# Antibody swaps against a C-type lysozyme inhibitor domain-containing protein

The target was a C-type lysozyme inhibitor domain-containing protein from Hyphomicrobiales, possibly just one domain of it: MAVLTLVCGCVDEPKRAPAPAVTNVAAAPSVAGVYDCAEDGRIQVDLTGAGIRVTEADGSVLELPASPPGQQTRFGEGVSAIVIEGREALYMRGRREPWTCTR

The starting antibody Fv, numbered sequentially along each chain: VH: EVQLVESGGGLVQPGGSLRLSCAASGFTSNLDGTHWVRQAPGKGLEWVASIYPALDSTYYADSVKGRFTISADTSKNTAYLQMNSLRAEDTAVYYCARRYGGRGGGQLDYWGQGTLVTVSS VL: DIQMTQSPSSLSASVGDRVTITCRASQSIGSYLAWYQQKPGKAPKLLIYSASSLQSGVPSRFSGSRSGTDFTLTISSLQPEDFATYYCQQYYDFPSYTFGQGTKVEIK

Here is the predicted structure of the unmutated complex.
Amino acid sequence: MAVLTLVCGCVDEPKRAPAPAVTNVAAAPSVAGVYDCAEDGRIQVDLTGAGIRVTEADGSVLELPASPPGQQTRFGEGVSAIVIEGREALYMRGRREPWTCTR
Amino acid sequence: EVQLVESGGGLVQPGGSLRLSCAASGFTSNLDGTHWVRQAPGKGLEWVASIYPALDSTYYADSVKGRFTISADTSKNTAYLQMNSLRAEDTAVYYCARRYGGRGGGQLDYWGQGTLVTVSS
Amino acid sequence: DIQMTQSPSSLSASVGDRVTITCRASQSIGSYLAWYQQKPGKAPKLLIYSASSLQSGVPSRFSGSRSGTDFTLTISSLQPEDFATYYCQQYYDFPSYTFGQGTKVEIK
Repeated sequence: MAVLTLVCGCVDEPKRAPAPAVTNVAAAPSVAGVYDCAEDGRIQVDLTGAGIRVTEADGSVLELPASPPGQQTRFGEGVSAIVIEGREALYMRGRREPWTCTR
Repeated sequence: EVQLVESGGGLVQPGGSLRLSCAASGFTSNLDGTHWVRQAPGKGLEWVASIYPALDSTYYADSVKGRFTISADTSKNTAYLQMNSLRAEDTAVYYCARRYGGRGGGQLDYWGQGTLVTVSS
Repeated sequence: DIQMTQSPSSLSASVGDRVTITCRASQSIGSYLAWYQQKPGKAPKLLIYSASSLQSGVPSRFSGSRSGTDFTLTISSLQPEDFATYYCQQYYDFPSYTFGQGTKVEIK
């Protein structure tokens, strides 16, 4: 029975970033940038291969896959999501109030 | 020019139903949420329900959960509050409210004129 | 739920007076507090957000401050148009927004 918590270690496969994101370097409209969330501070949004990365003012990071895959306006996993429309983003991290942010 | 206009209020018997509408115009953001806040005669303000259509998220005060349903038709810039199993304590002026786009937090800087719902035998 | 206790429930003052209304939260809410003005038959109007930030178009005689869980709305020189009921609102504990009971300000 030898302590195979290590055995259960086989389950730490990263399912958080499914591999369907096929990115090319064609000139797509950029959603990346700094978004002003008013009294909640600013967030940095960066494109990743499978989605986006949100960095909050306190340095905390949340990566979200495109949902559905193959587009750059909706990203989500579990109870967290970001929806980007034009220069605006609606950002929900966990069960926290959604933030409306602008760049 | 930013406007919110409520409609659908009226007199209804206990146990009855009403649907309120909140028509929005002039807002620059389609992502922000719409909130219903009510005020019983001579009383203070009470949050009732919220919807964020872009997140497909709805939220309800415990006092109305299971009886009220908030929804939106984004093509009409309109939110709805379906009120079922109405009770006398639901008698109030119902306001819809929103934040102006690009602002965080839960402060409400745009309000409609309100629509009166009276639940009385 | 977070309770918001306003005081006083009503007051009367003369034009030119300094008026102070307080709101106490039952637990920490940071600066996630708004102040609203409501005149009879009208919808509330946002005056202050983030405890001390003045909403656009609101006269500078209105100000807000925070000390811990105690919040204050001040009207530095009361004007006749300031007759109204004032409400605080916490927006820290989403989605269960909570309003104070209101303070009615009457002008002598």

Nobody measured binding, so every structure and outcome here is a computed prediction.

## 1. Heavy-chain 29, 30 and 32

Heavy-chain Ser29→Asp + Asn30→Trp + Asp32→Gly, all in CDR-H1, had a negative predicted effect. Ser29 had hydrogen-bonded to target Glu88, whereas Asp put a like charge beside it, probably causing repulsion. Trp30 and Gly32 made no steady contact, and heavy-chain Arg99 lost its salt bridge to target Glu97. The starting design remained the incumbent.

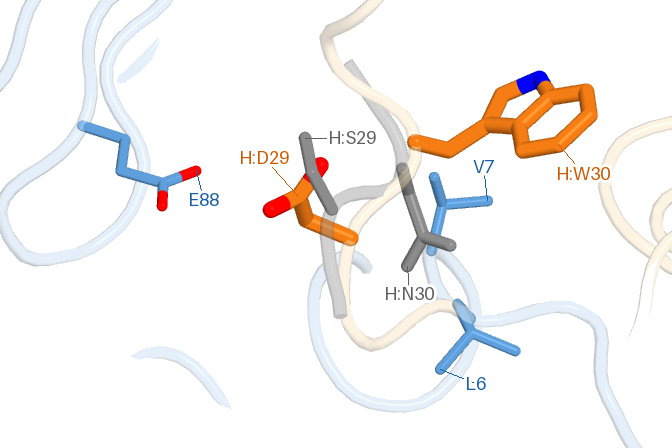
Heavy-chain Ser29→Asp + Asn30→Trp near target Glu88, with old side chains gray, new ones orange and target residues blue. Here and below, any dashes link polar atoms that lie close in one sampled model; the description keeps to bonds found in a majority of the models.

## 2. Heavy-chain 102, light-chain 50

Heavy-chain Gly102→Tyr + light-chain Ser50→Pro was predicted to be harmless but no better, so neither swap was kept. Both original residues only grazed the target. Tyr102 in CDR-H3 now rested against target Thr102, and Pro50 in CDR-L2 against target Glu39, without evident net benefit.

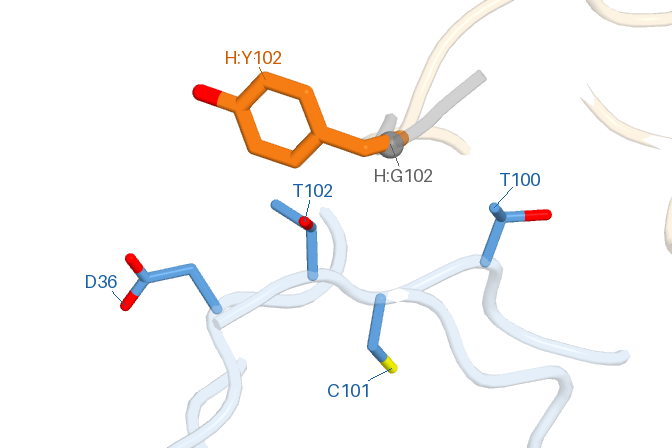
Heavy-chain Gly102→Tyr near target Thr100 and Thr102.

## 3. Heavy-chain 103 and 105, light-chain 49

Heavy-chain Arg103→Tyr + Gly105→Ser + light-chain Tyr49→Lys left predicted binding about the same. In CDR-H3, Tyr103 lay along target Thr100 to Thr102, and Ser105 hydrogen-bonded to target Asp40. Framework Lys49 formed a salt bridge with target Glu39. However, light-chain Tyr32 and Tyr91 lost their hydrogen bonds to those same acids, perhaps cancelling the gains. The incumbent stayed.

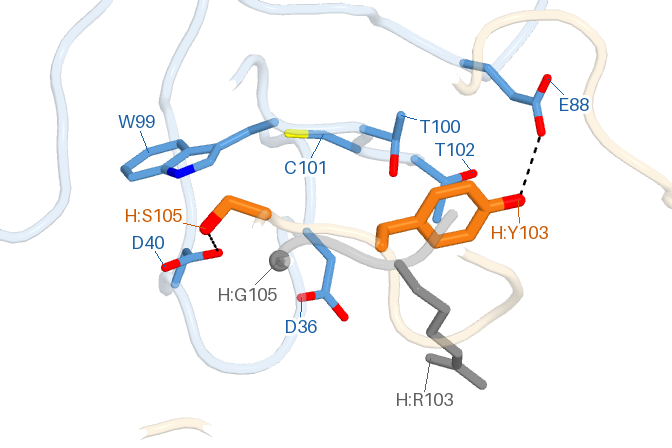
Heavy-chain Arg103→Tyr + Gly105→Ser near target Asp40, Glu88 and Thr100.

## 4. Heavy-chain 54 and 104, light-chain 91

The predicted effect of heavy-chain Ala54→Lys + Gly104→Phe + light-chain Tyr91→Gly was neutral, and the variant was dropped. Lys54 in CDR-H2 paired with target Glu85, while Phe104 settled against target Asp40 and Trp99. Removing the Tyr91 ring from CDR-L3 cost its contacts with target Glu39, which may have offset those additions.

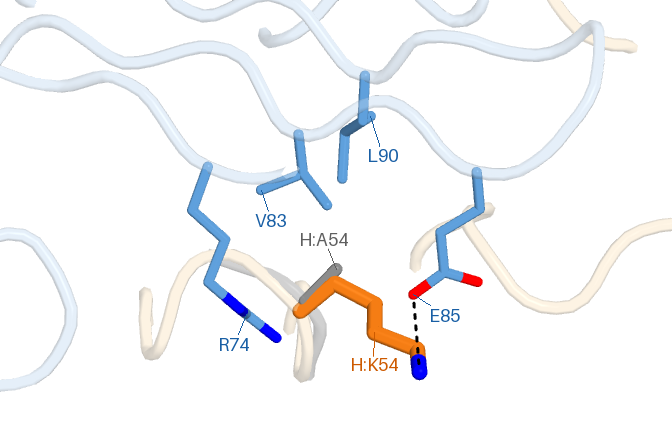
Heavy-chain Ala54→Lys near target Arg74, Val83 and Glu85.

## 5. Heavy-chain 52 and 106, light-chain 91

Heavy-chain Tyr52→Phe + Gly106→Tyr + light-chain Tyr91→Asn was predicted to impair binding. Phe52 in CDR-H2 still met target Pro98 but no longer Leu90. Tyr106 traded a backbone hydrogen bond to target Glu97 for packing against Asp40 and Trp99, and Asn91 let go of target Glu39. Any of these losses could have mattered.

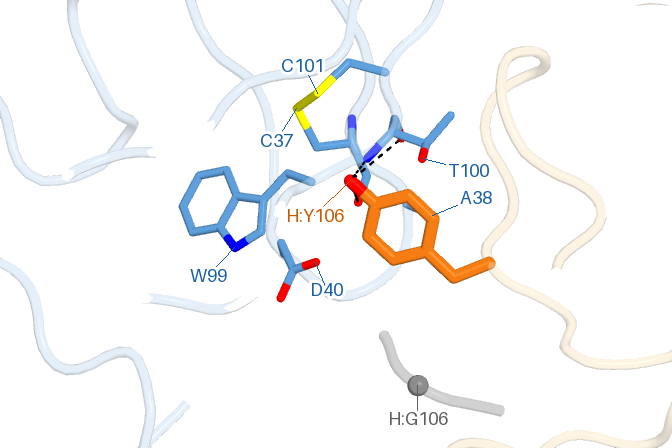
Heavy-chain Gly106→Tyr near target Asp40 and Trp99.

## 6. Heavy-chain 30, 52 and 101

Heavy-chain Asn30→Ser + Tyr52→Trp + Gly101→Ala was predicted to improve binding and became the incumbent. Ser30 hydrogen-bonded to target Glu85, which Asn had only brushed. Trp52 covered target Leu90 and Pro98 as Tyr had, and its broader ring may have suited that nonpolar patch better. Ala101 just reached target Glu88. No swap was tested alone, so the credit could not be divided.

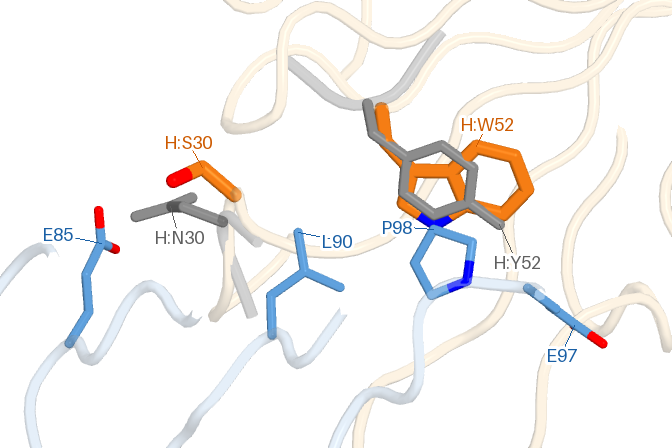
Heavy-chain Tyr52→Trp + Asn30→Ser near target Glu85, Leu90 and Pro98.

## 7. Heavy-chain 31, 32 and 55

For heavy-chain Leu31→Ile + Asp32→Pro + Leu55→Ile, the predicted effect was strongly negative. Leu31 had nestled among target Val83, Glu85, Glu88, Ala89 and Leu90, but Ile reached only Glu85 and Leu90, possibly because it branches closer to the backbone. Pro32 gave up a hydrogen bond to target Thr100 and may have strained CDR-H1. Ile55 kept leucine's partners.

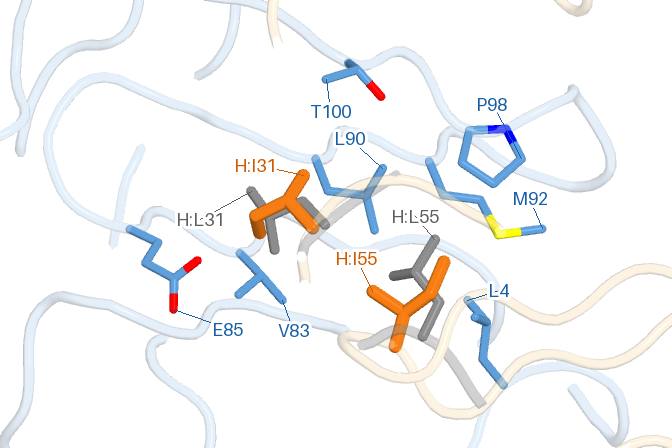
Heavy-chain Leu31→Ile + Leu55→Ile near target Val83, Leu90 and Met92.

## 8. Heavy-chain 57 and 99, light-chain 32

Heavy-chain Ser57→Val + Arg99→Lys + light-chain Tyr32→Arg was predicted to be helpful, and all three swaps were carried forward. Val57 in CDR-H2 gave target Met92 a nonpolar partner. Lys99 formed a salt bridge with target Glu97, whereas the incumbent's Arg99 had hydrogen-bonded to target Thr100.

In CDR-L1, Arg32 replaced tyrosine's hydrogen bond to target Asp40 with a salt bridge and also bonded to the backbone of target Glu39. Better charge matching and added hydrophobic contact plausibly both contributed.

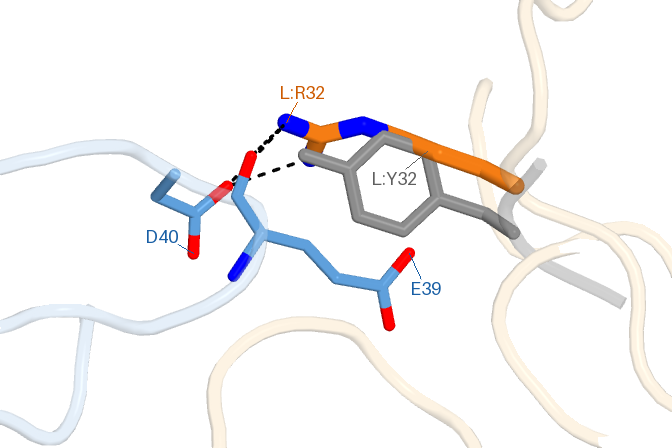
Light-chain Tyr32→Arg near target Glu39 and Asp40.

## 9. Heavy-chain 59 and 104, light-chain 91

Heavy-chain Tyr59→Ala + Gly104→Asp + light-chain Tyr91→Leu was predicted to be harmful. Ala59 and Asp104 lost their predecessors' faint contacts, Leu91 could not keep the hydrogen bond to target Glu39, and the antibody shifted on the target. Gly104 had sat near target Glu39 and Asp40, so an acid there may have been repelled.

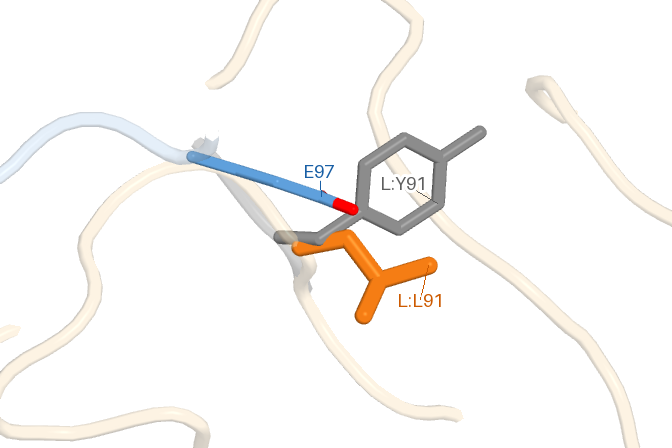
Light-chain Tyr91→Leu near target Glu97.

## 10. Heavy-chain 102 and 104, light-chain 97

With heavy-chain Gly102→Tyr + Gly104→Leu + light-chain Tyr97→Asn, the predicted effect was negative. Tyr102 found target Glu88, and Leu104 met target Asp36 and Ala38. But target Glu97 lost both its hydrogen bond from light-chain Tyr97 and its salt bridge with heavy-chain Lys99. Since bulk at heavy-chain 102 and 104 had been tolerated in separate variants, those losses seemed the likelier cause.

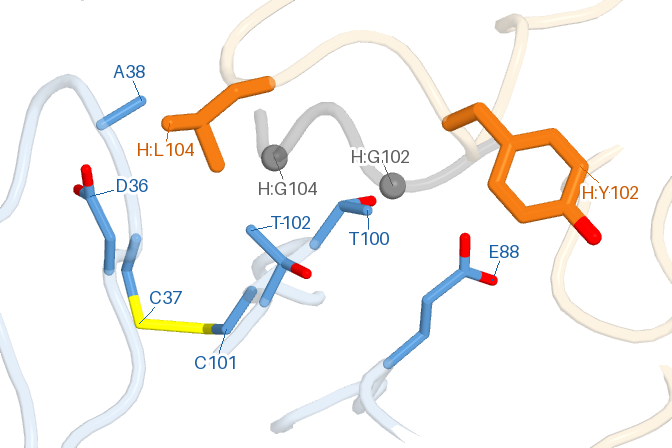
Heavy-chain Gly104→Leu + Gly102→Tyr near target Asp36, Ala38 and Glu88.

## 11. Heavy-chain 32 and 52, light-chain 32

Heavy-chain Asp32→Ile + Trp52→Tyr + light-chain Arg32→Asp was predicted to impair binding. The light-chain charge reversal removed the bonds to target Glu39 and Asp40, a plausible cause on such an acidic surface. Tyr52 kept the contacts with target Leu90 and Pro98 and hydrogen-bonded to Glu97. Heavy-chain position 32 had no steady partner before or after.

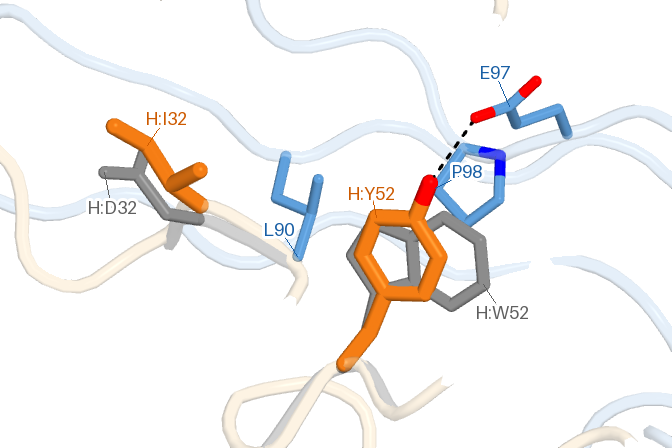
Heavy-chain Trp52→Tyr + Asp32→Ile with target Leu90, Glu97 and Pro98.

## 12. Light-chain 94 and 95

Light-chain Phe94→Ser + Pro95→Val, in CDR-L3, had a positive predicted effect and gave a new incumbent. Phe94 had leaned on target Arg96, Glu97 and Pro98. Ser instead hydrogen-bonded to the backbone of target Arg95, and Val95 rested against that residue, where Pro had made no steady contact. Removing proline may have let the loop settle differently.

Elsewhere, heavy-chain Lys99 and Gly105 gained hydrogen bonds to the target backbone at Pro98 and Thr100, respectively.

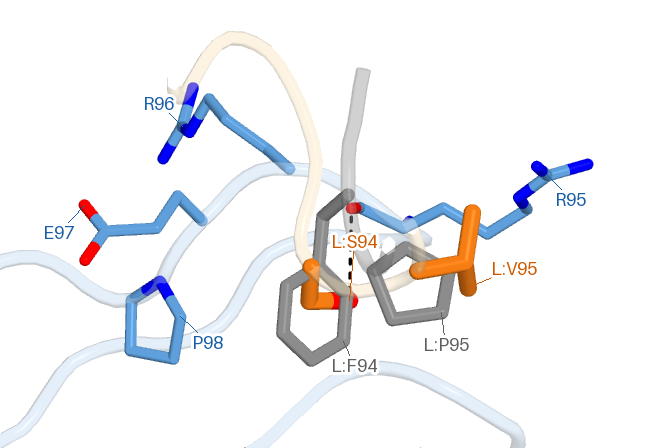
Light-chain Phe94→Ser + Pro95→Val near target Arg95 through Pro98.

## 13. Heavy-chain 57, light-chain 91

Heavy-chain Val57→Ile + light-chain Tyr91→Arg was predicted to be very harmful. Ile57 still touched target Met92, and Arg91 gained a salt bridge to target Glu97, which Tyr had only skimmed. Yet heavy-chain Lys99 and Gly105 lost their hydrogen bonds to target Pro98 and Thr100, suggesting that the long arginine disturbed CDR-H3.

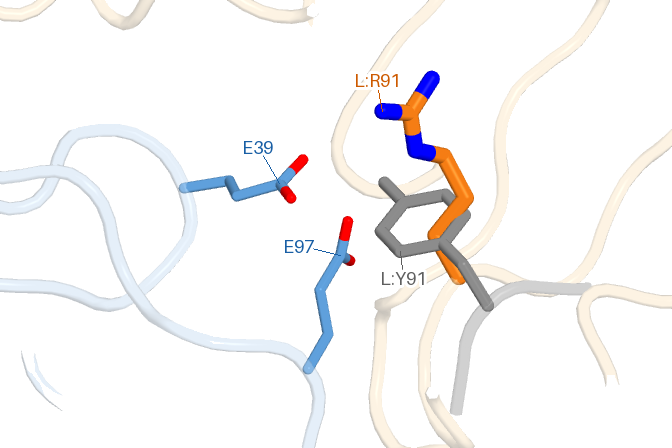
Light-chain Tyr91→Arg near target Glu39 and Glu97.

## 14. Heavy-chain 29, 55 and 102

Heavy-chain Ser29→Leu + Leu55→Phe + Gly102→Gln was predicted to impair binding severely. Leu29 lost the hydrogen bond to target Glu88, although Gln102 supplied another. Phe55 left target Arg74 and Pro98 for Ala81 through Val83, and its bulk may have driven the accompanying shift in pose. Heavy-chain Lys99 also lost its bonds to target Glu97 and Pro98.

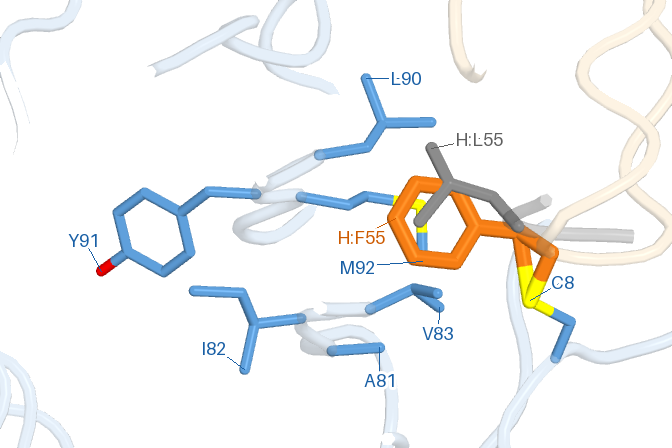
Heavy-chain Leu55→Phe near target Ala81, Val83, Leu90 and Met92.

## 15. Heavy-chain 29 and 106, light-chain 97

The predicted effect of heavy-chain Ser29→Leu + Gly106→Asn + light-chain Tyr97→Lys was strongly negative. Leu29 again gave up the bond to target Glu88, and Asn106 lost glycine's backbone bond to target Glu39. Lys97 formed a salt bridge with target Glu97, which Tyr had lain against, while heavy-chain Lys99 lost its own. The lysines may have competed for that carboxylate.

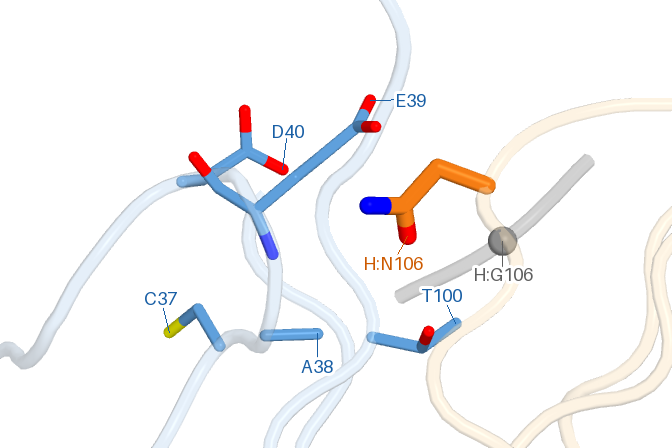
Heavy-chain Gly106→Asn near target Glu39 and Asp40.

## What the predictions favor

Variant 12 was the best overall, with a confidently modelled interface and far better predicted binding than the start. It carried heavy-chain Asn30→Ser + Tyr52→Trp + Ser57→Val + Arg99→Lys + Gly101→Ala and light-chain Tyr32→Arg + Phe94→Ser + Pro95→Val.

Its sequence: VH: EVQLVESGGGLVQPGGSLRLSCAASGFTSSLDGTHWVRQAPGKGLEWVASIWPALDVTYYADSVKGRFTISADTSKNTAYLQMNSLRAEDTAVYYCARKYAGRGGGQLDYWGQGTLVTVSS VL: DIQMTQSPSSLSASVGDRVTITCRASQSIGSRLAWYQQKPGKAPKLLIYSASSLQSGVPSRFSGSRSGTDFTLTISSLQPEDFATYYCQQYYDSVSYTFGQGTKVEIK

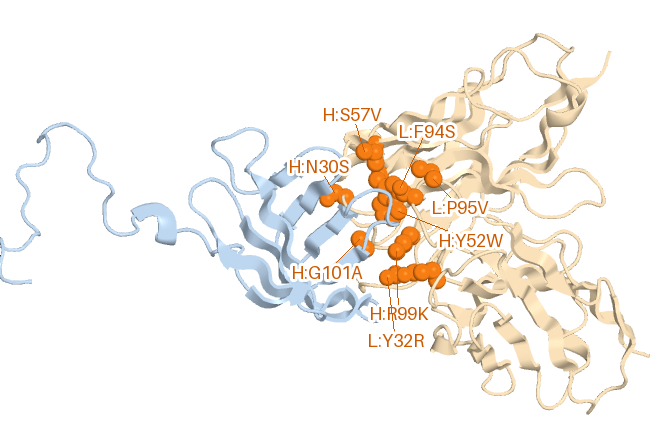
The final complex, with the target pale blue, the antibody pale orange and changed side chains as orange spheres.

Over target Val83, Leu90, Met92 and Pro98, the predictions favored nonpolar side chains: heavy-chain Leu31, Trp52, Leu55 and Val57. The target's acids were best served by small hydroxyls, heavy-chain Ser29 and Ser30 facing Glu88 and Glu85, and by positive charges, heavy-chain Lys99 facing Glu97 and light-chain Arg32 facing Asp40. Small residues at heavy-chain 105 and light-chain 94 bonded to the target's backbone, with light-chain Val95 against target Arg95.

Because swaps came in groups, the cautions are tentative. The predictions disfavored variants that replaced heavy-chain Ser29, Leu31, Leu55 or Gly106, or light-chain Tyr97, and those that put acids near the target's acids. Extra bulk in CDR-H3 brought no gain. Above all, they favored keeping heavy-chain Lys99 and Gly105 engaged with target Glu97, Pro98 and Thr100 over adding another positive charge nearby.